# A nanobody against an Ignavibacteriales anti-sigma factor antagonist

The target is the anti-sigma factor antagonist of an Ignavibacteriales bacterium.

Target sequence: MHSDLLFDLEEFMTDVVDGIPTLTINIKYPSFKDINEFKNSLNNILCDYNKIIIDFSNCDFIDSVILGAVVIAHKQLQKQGGGILTITSPGKMRFLFGQTGIDRVIMNYDTKAEALESIRV

Starting nanobody, numbered sequentially along the chain: QVQLQESGGGLVQAGGSLRLSCAASGRTSGIIQYGWFRQAPGTEREFVAAIIWDDVATYYADSVKGRFTISIDKAKNTVYLQMNSLKPEDTAVYYCAARVEGRGGVRITYWGQGTQVTVSS

Folding the sequences together gives this model.
Amino acid sequence: MHSDLLFDLEEFMTDVVDGIPTLTINIKYPSFKDINEFKNSLNNILCDYNKIIIDFSNCDFIDSVILGAVVIAHKQLQKQGGGILTITSPGKMRFLFGQTGIDRVIMNYDTKAEALESIRV
Amino acid sequence: QVQLQESGGGLVQAGGSLRLSCAASGRTSGIIQYGWFRQAPGTEREFVAAIIWDDVATYYADSVKGRFTISIDKAKNTVYLQMNSLKPEDTAVYYCAARVEGRGGVRITYWGQGTQVTVSS
Repeated sequence: MHSDLLFDLEEFMTDVVDGIPTLTINIKYPSFKDINEFKNSLNNILCDYNKIIIDFSNCDFIDSVILGAVVIAHKQLQKQGGGILTITSPGKMRFLFGQTGIDRVIMNYDTKAEALESIRV
Repeated sequence: QVQLQESGGGLVQAGGSLRLSCAASGRTSGIIQYGWFRQAPGTEREFVAAIIWDDVATYYADSVKGRFTISIDKAKNTVYLQMNSLKPEDTAVYYCAARVEGRGGVRITYWGQGTQVTVSS
């Protein structure tokens, strides 16, 4: 199968469900080397949306530069009545979000379905 | 900013046929490919078929090859999935997907709400 013709996995994938974009990170350890592509993907989506889900469920760890970019974008979106929601898997990522306090600023969910349901209210 | 609406699902006996439709609306000029995916309870969403807008090339999962046919009506922005010789294992929610090339070359996948197909033995 041709990967670029069949919706194959990319390191940064964007999809839209019910008018809500999700940016999925298919990198196990995204770091400072990934920040430019991360910001490019995020900023291009946010040209048309003020709410976004960022799906980190395939990540085991995230560099603080990427987390910082998420917080900055979230605060900017809140000025427009929107914001970022996140998805993390159990384990180190959930622990990281708790320890840094990011989960007190940005809502964090176990699944995409839960995140989408929270927006429908 | 593409909305997709699936239709044509239902209950059918094994060996029977169904035709699914997916109507695209909104900013459809950027769509580069359509696809059908399916998800049975307790499983991951799986690829079924894809069609490329420009050259009308078609691609199929091995499990459906020879039984399912994807086609497109470009004037209506509507993609179809003709499903013949249906088996109980084809039971799933079927999702339409459209891949759009957006700003900065970012590829965005839009998903429909899904239509249930149930194949009884």

All structures are predicted, and each effect comes from a computed interface score rather than a measurement.

## CDR2 and the end of CDR3

The first mutant, D54E, lengthens a CDR2 side chain that has no stable contact with the target. It is superior by the score and becomes the baseline. E54 makes no lasting contact either, although binder R99 gains a hydrogen bond to the backbone of target D4 and binder V106 reaches target N40. Any benefit is probably indirect.

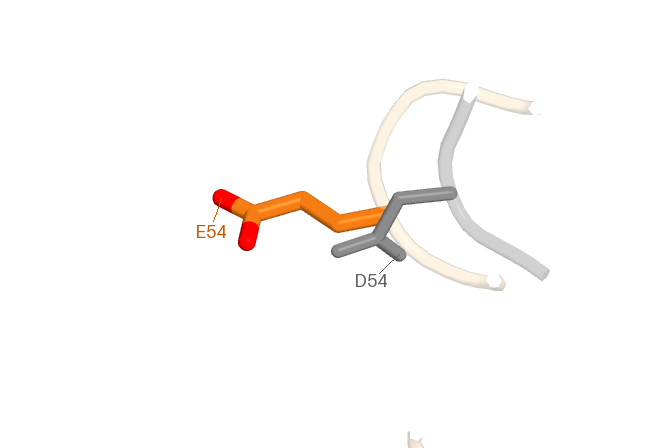
D54E, with no target residue near enough to draw; close-ups show old side chains in gray, new ones in orange and target residues in blue. Dashes in these pictures mark polar contacts in a single prediction; the discussion ignores those that don't recur across predictions.

Y34D/Y59W/T109L/Y110H spans all three CDRs. Binder Y34 grazes target F7, Y59 lies against target M1 and L6, and Y110 covers target V16. Binder T109 touches target F7 and pairs its backbone with target T14 and V16. The mutant is far inferior by the score. It cannot be placed reliably on the target, and no single mutation can be blamed.

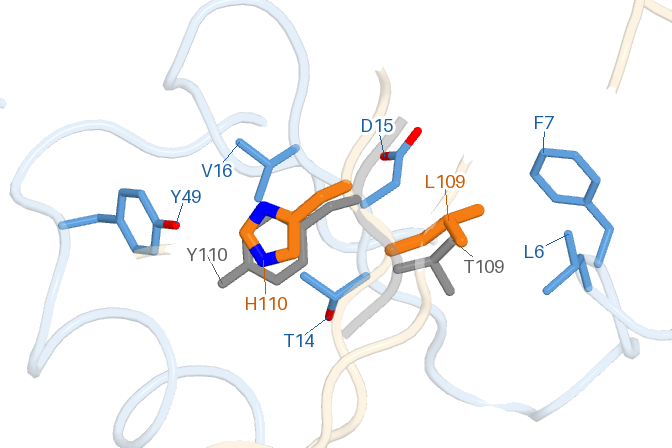
T109L and Y110H with target L6, F7, T14, D15, V16 and Y49.

Y34V/Y110V shrinks the two tyrosines beside target F7 and V16. By the score it is far inferior to the baseline, and no dependable pose emerges. Lost aromatic packing, at the interface or within the nanobody, may be responsible.

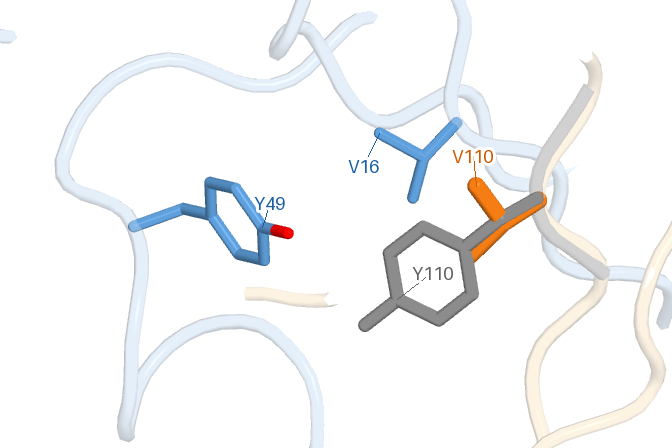
Y110V laid onto the baseline pose, near target V16 and Y49.

Y110W alone enlarges the ring resting on target V16. This too is far inferior, with an uncertain pose. The site seems to need more than an aromatic ring, perhaps tyrosine's particular size or its hydroxyl.

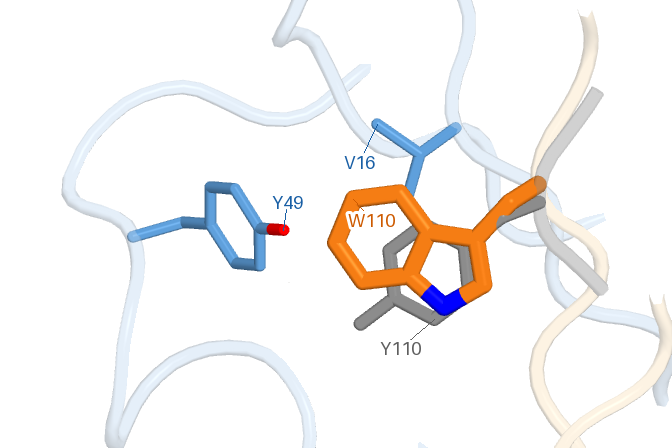
Y110W beside target V16 and Y49.

## Around target F7 and the T14–V17 strand

In Y59H/V106Y/R107H/T109N, binder Y59 starts against target M1 and L6, and V106 against the target helix at N40, S41 and N44. Binder R107 only brushes target D4, E10 and T14, while T109 meets target F7 and pairs with the strand. The mutant is superior by the score, and all four mutations carry forward.

Binder N109 keeps the backbone pairing and adds a hydrogen bond to target D15, and H107 forms one with target E10. Binder Y106 rests on target N40, while H59 just reaches target L6. The new bonds to acidic residues may explain the gain, but no mutation is isolated.

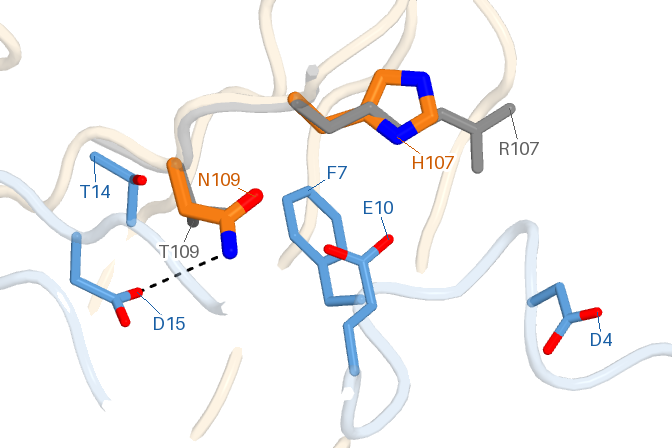
T109N and R107H among target D4, F7, E10, T14 and D15.

Q33L replaces a CDR1 amide lying against target F7 with a hydrocarbon. The result is inferior by the score. Leucine touches both target L6 and F7, so the wider contact apparently fails to make up for the lost polar group.

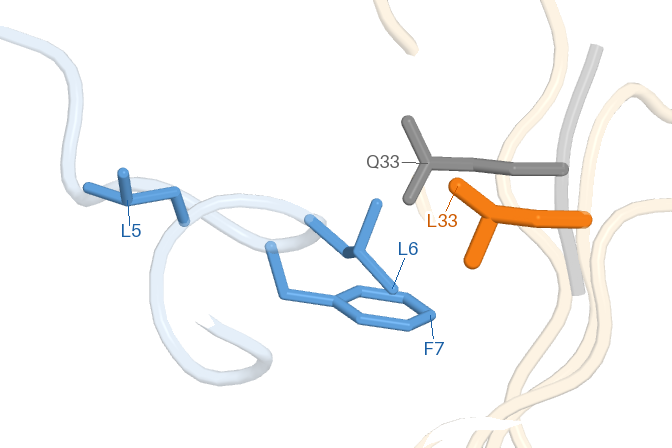
Q33L with target L5, L6 and F7.

N109V changes the residue that touches target F7, bonds to target D15 and pairs with the strand. It proves far inferior, and the prediction finds no reliable placement. Since the similarly shaped threonine supports the pairing in earlier baselines, missing polarity is a likelier cause than branching.

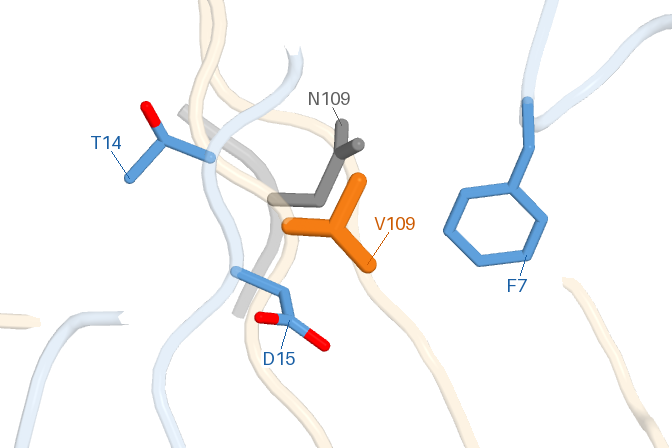
N109V with target F7, T14 and D15.

Q33T puts a shorter polar residue in place of the glutamine on target F7. Superior by the score, it becomes the baseline. Binder T33 keeps that contact and hydrogen-bonds to the backbone of target L5, although H107 loses its bond to target E10. A compact hydroxyl side chain seems well suited to this exposed loop backbone.

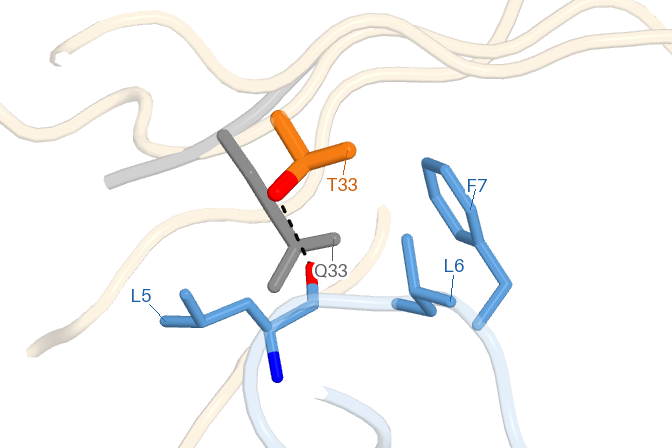
Q33T with target L5, L6 and F7.

G102L/I108V alters two CDR3 residues: G102, which has no persistent target contact, and I108, which leans on target T14. The pair is superior by the score and is kept. Binder L102 still has no steady partner, V108 stays on target T14, and Y106 now joins it there. Meanwhile, binder R103 loses target C47 and its salt bridge to target D48, and Q113 loses its bond to target D18. These contacts do not clearly explain the gain.

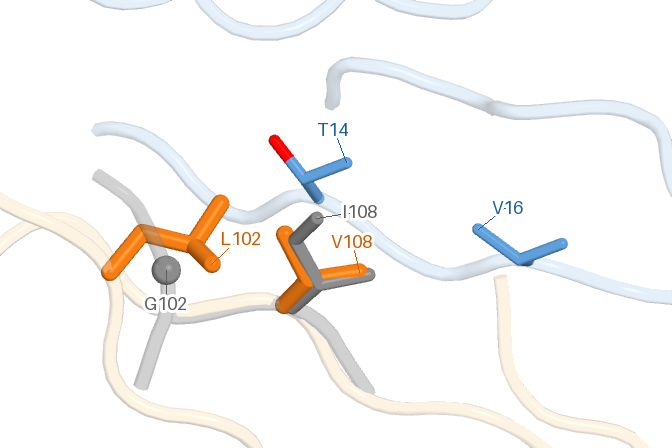
I108V and G102L with target T14 and V16.

## The target's N-terminal segment and the neighboring strand

R27K/T33I changes binder R27, which skims target D48, and T33, which holds the target's L5 backbone and F7. The score rates it far inferior. Binder K27 has no stable contact, and I33 touches target L6 and F7 without the hydrogen bond. Binder F47 gains target S3, but I32 and I52 leave target L5, and R99 loses its bond to target D4. Together with Q33L, this suggests that a nonpolar residue at 33 lets the segment shift, though R27K may contribute.

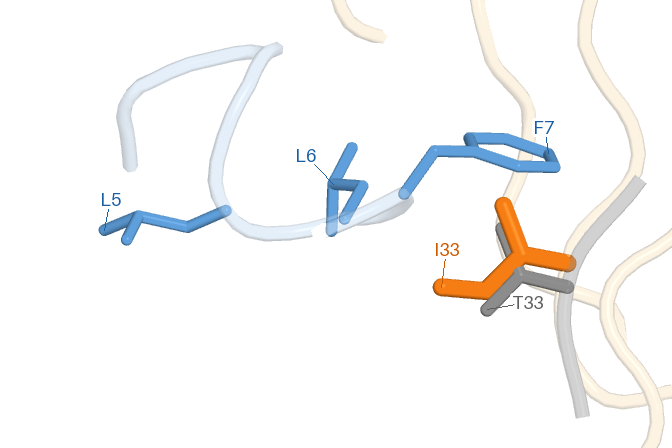
T33I with target L5, L6 and F7.

T33V/H59Y/Y106V/V108I removes the hydroxyl at 33, beside target L5 and F7, and restores three starting residues. In the baseline, binder H59 touches target L6, V108 touches target T14, and Y106 bonds to target T14 while also contacting target N44. This combination is far inferior by the score.

Binder V33 meets target L6 and F7, Y59 meets target S3 and L6, V106 keeps only target N44, and I108 stays on target T14. The same contacts with target L5 and D4 vanish as in the previous mutant, which casts suspicion on position 33.

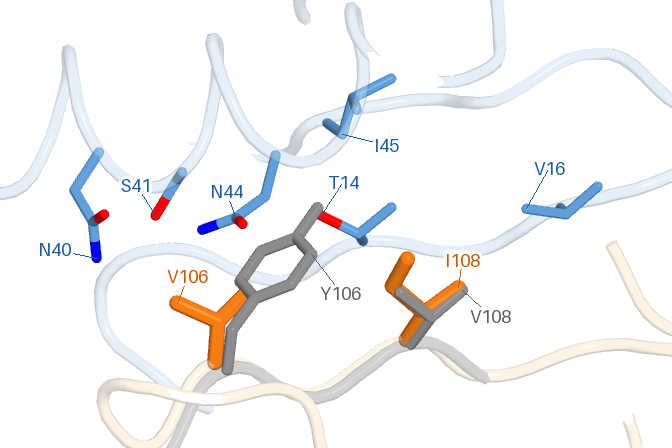
Y106V and V108I with target T14, V16, N40, S41, N44 and I45.

I32M/A50E/R99L/Y106L replaces binder I32 on target L5, A50 at the edge of target L6, and Y106 on target T14 and N44. It also removes binder R99, which bonds to the target's D4 and L6 backbone, lies along its L6 and F7, and forms a salt bridge with its E10. The mutant is far inferior and yields no trustworthy pose. Leucine cannot reproduce the arginine's polar network, a plausible cause that cannot be separated from the other mutations.

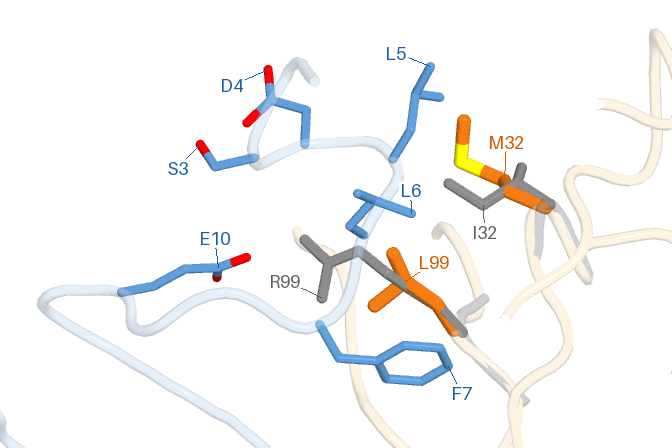
R99L and I32M laid onto the baseline pose, with target S3 through F7 and E10.

I52T makes a CDR2 residue on target L5 smaller and more polar. By the score, it is far inferior. Binder T52 has no steady contact, and I32 and T33 also lose target L5, although H107 regains its bond to target E10. The isoleucine's bulk probably holds that target leucine where CDR1 can reach it.

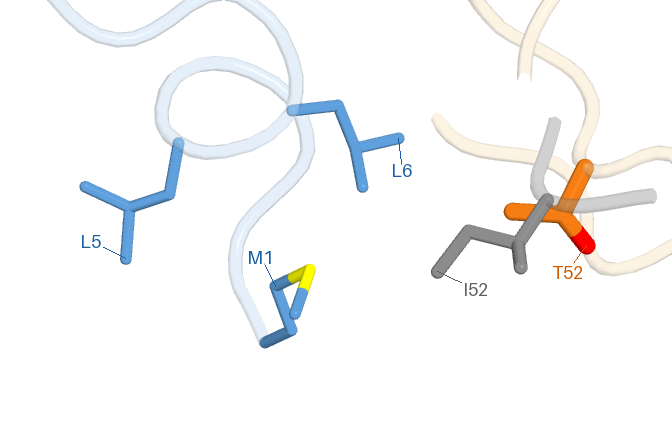
I52T with target M1, L5 and L6.

H59Y/V108I reverts the residues touching target L6 and T14. It is about level by the score, and the baseline stays. Both contacts persist, so these swaps appear tolerated. The drop with T33V/H59Y/Y106V/V108I therefore more likely comes from T33V, Y106V or both.

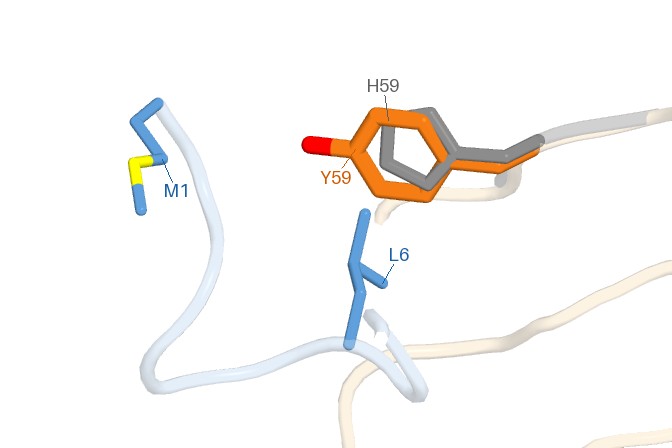
H59Y with target M1 and L6.

T33W/A98Y/V108Y/N109T places large rings at binder T33 (on target L5 and F7), A98 (grazing target F7) and V108 (on target T14), and returns the strand-pairing N109 to threonine. It is far inferior by the score, with no reliable placement. Crowding by the rings is a reasonable inference, since earlier baselines accommodate T109.

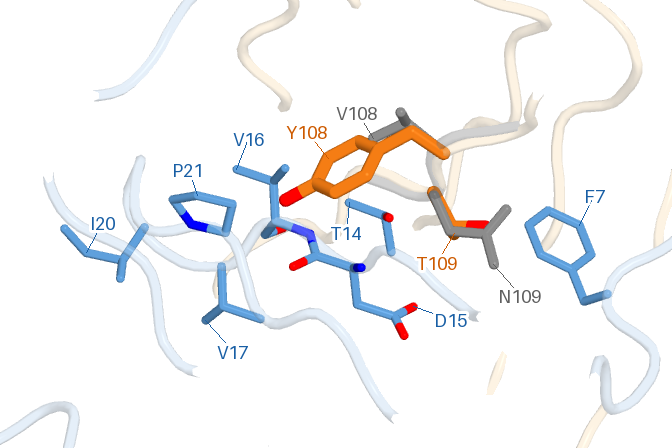
N109T and V108Y laid onto the baseline pose, with target F7, T14 through V17, I20 and P21.

## The whole interface

The best design carries Q33T/D54E/Y59H/G102L/V106Y/R107H/I108V/T109N. It is far superior to the start by the score, and its interface is predicted with confidence.

Final sequence: QVQLQESGGGLVQAGGSLRLSCAASGRTSGIITYGWFRQAPGTEREFVAAIIWEDVATHYADSVKGRFTISIDKAKNTVYLQMNSLKPEDTAVYYCAARVELRGGYHVNYWGQGTQVTVSS

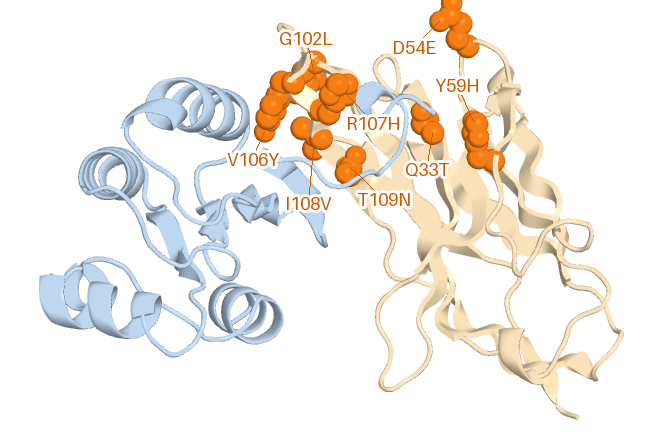
The final complex, with the target pale blue, the binder pale orange and side chains that differ from the start as orange spheres.

The predictions favor a binder that holds both the target's N-terminal segment and its T14–V17 strand. On the segment, hydrophobic binder I32 and I52 meet target L5, while F37 and A97 meet target F7. A small hydrogen-bonding residue at binder position 33 and arginine at 99 engage the backbone, and the arginine also pairs with target E10.

Along the strand, the predictions favor backbone pairing through binder N109 and W111, with a small polar side chain at 109 and tyrosine at 110. Binder Y106 links target T14 and N44. Histidine or tyrosine at 59 and valine or isoleucine at 108 appear acceptable.

The changes to avoid, by these predictions, are nonpolar residues at 33 or 109, a smaller polar residue at 52 and replacement of Y110. Removing R99 or crowding target F7 and T14 with new rings also looks unfavorable, though that evidence comes only from combined mutations.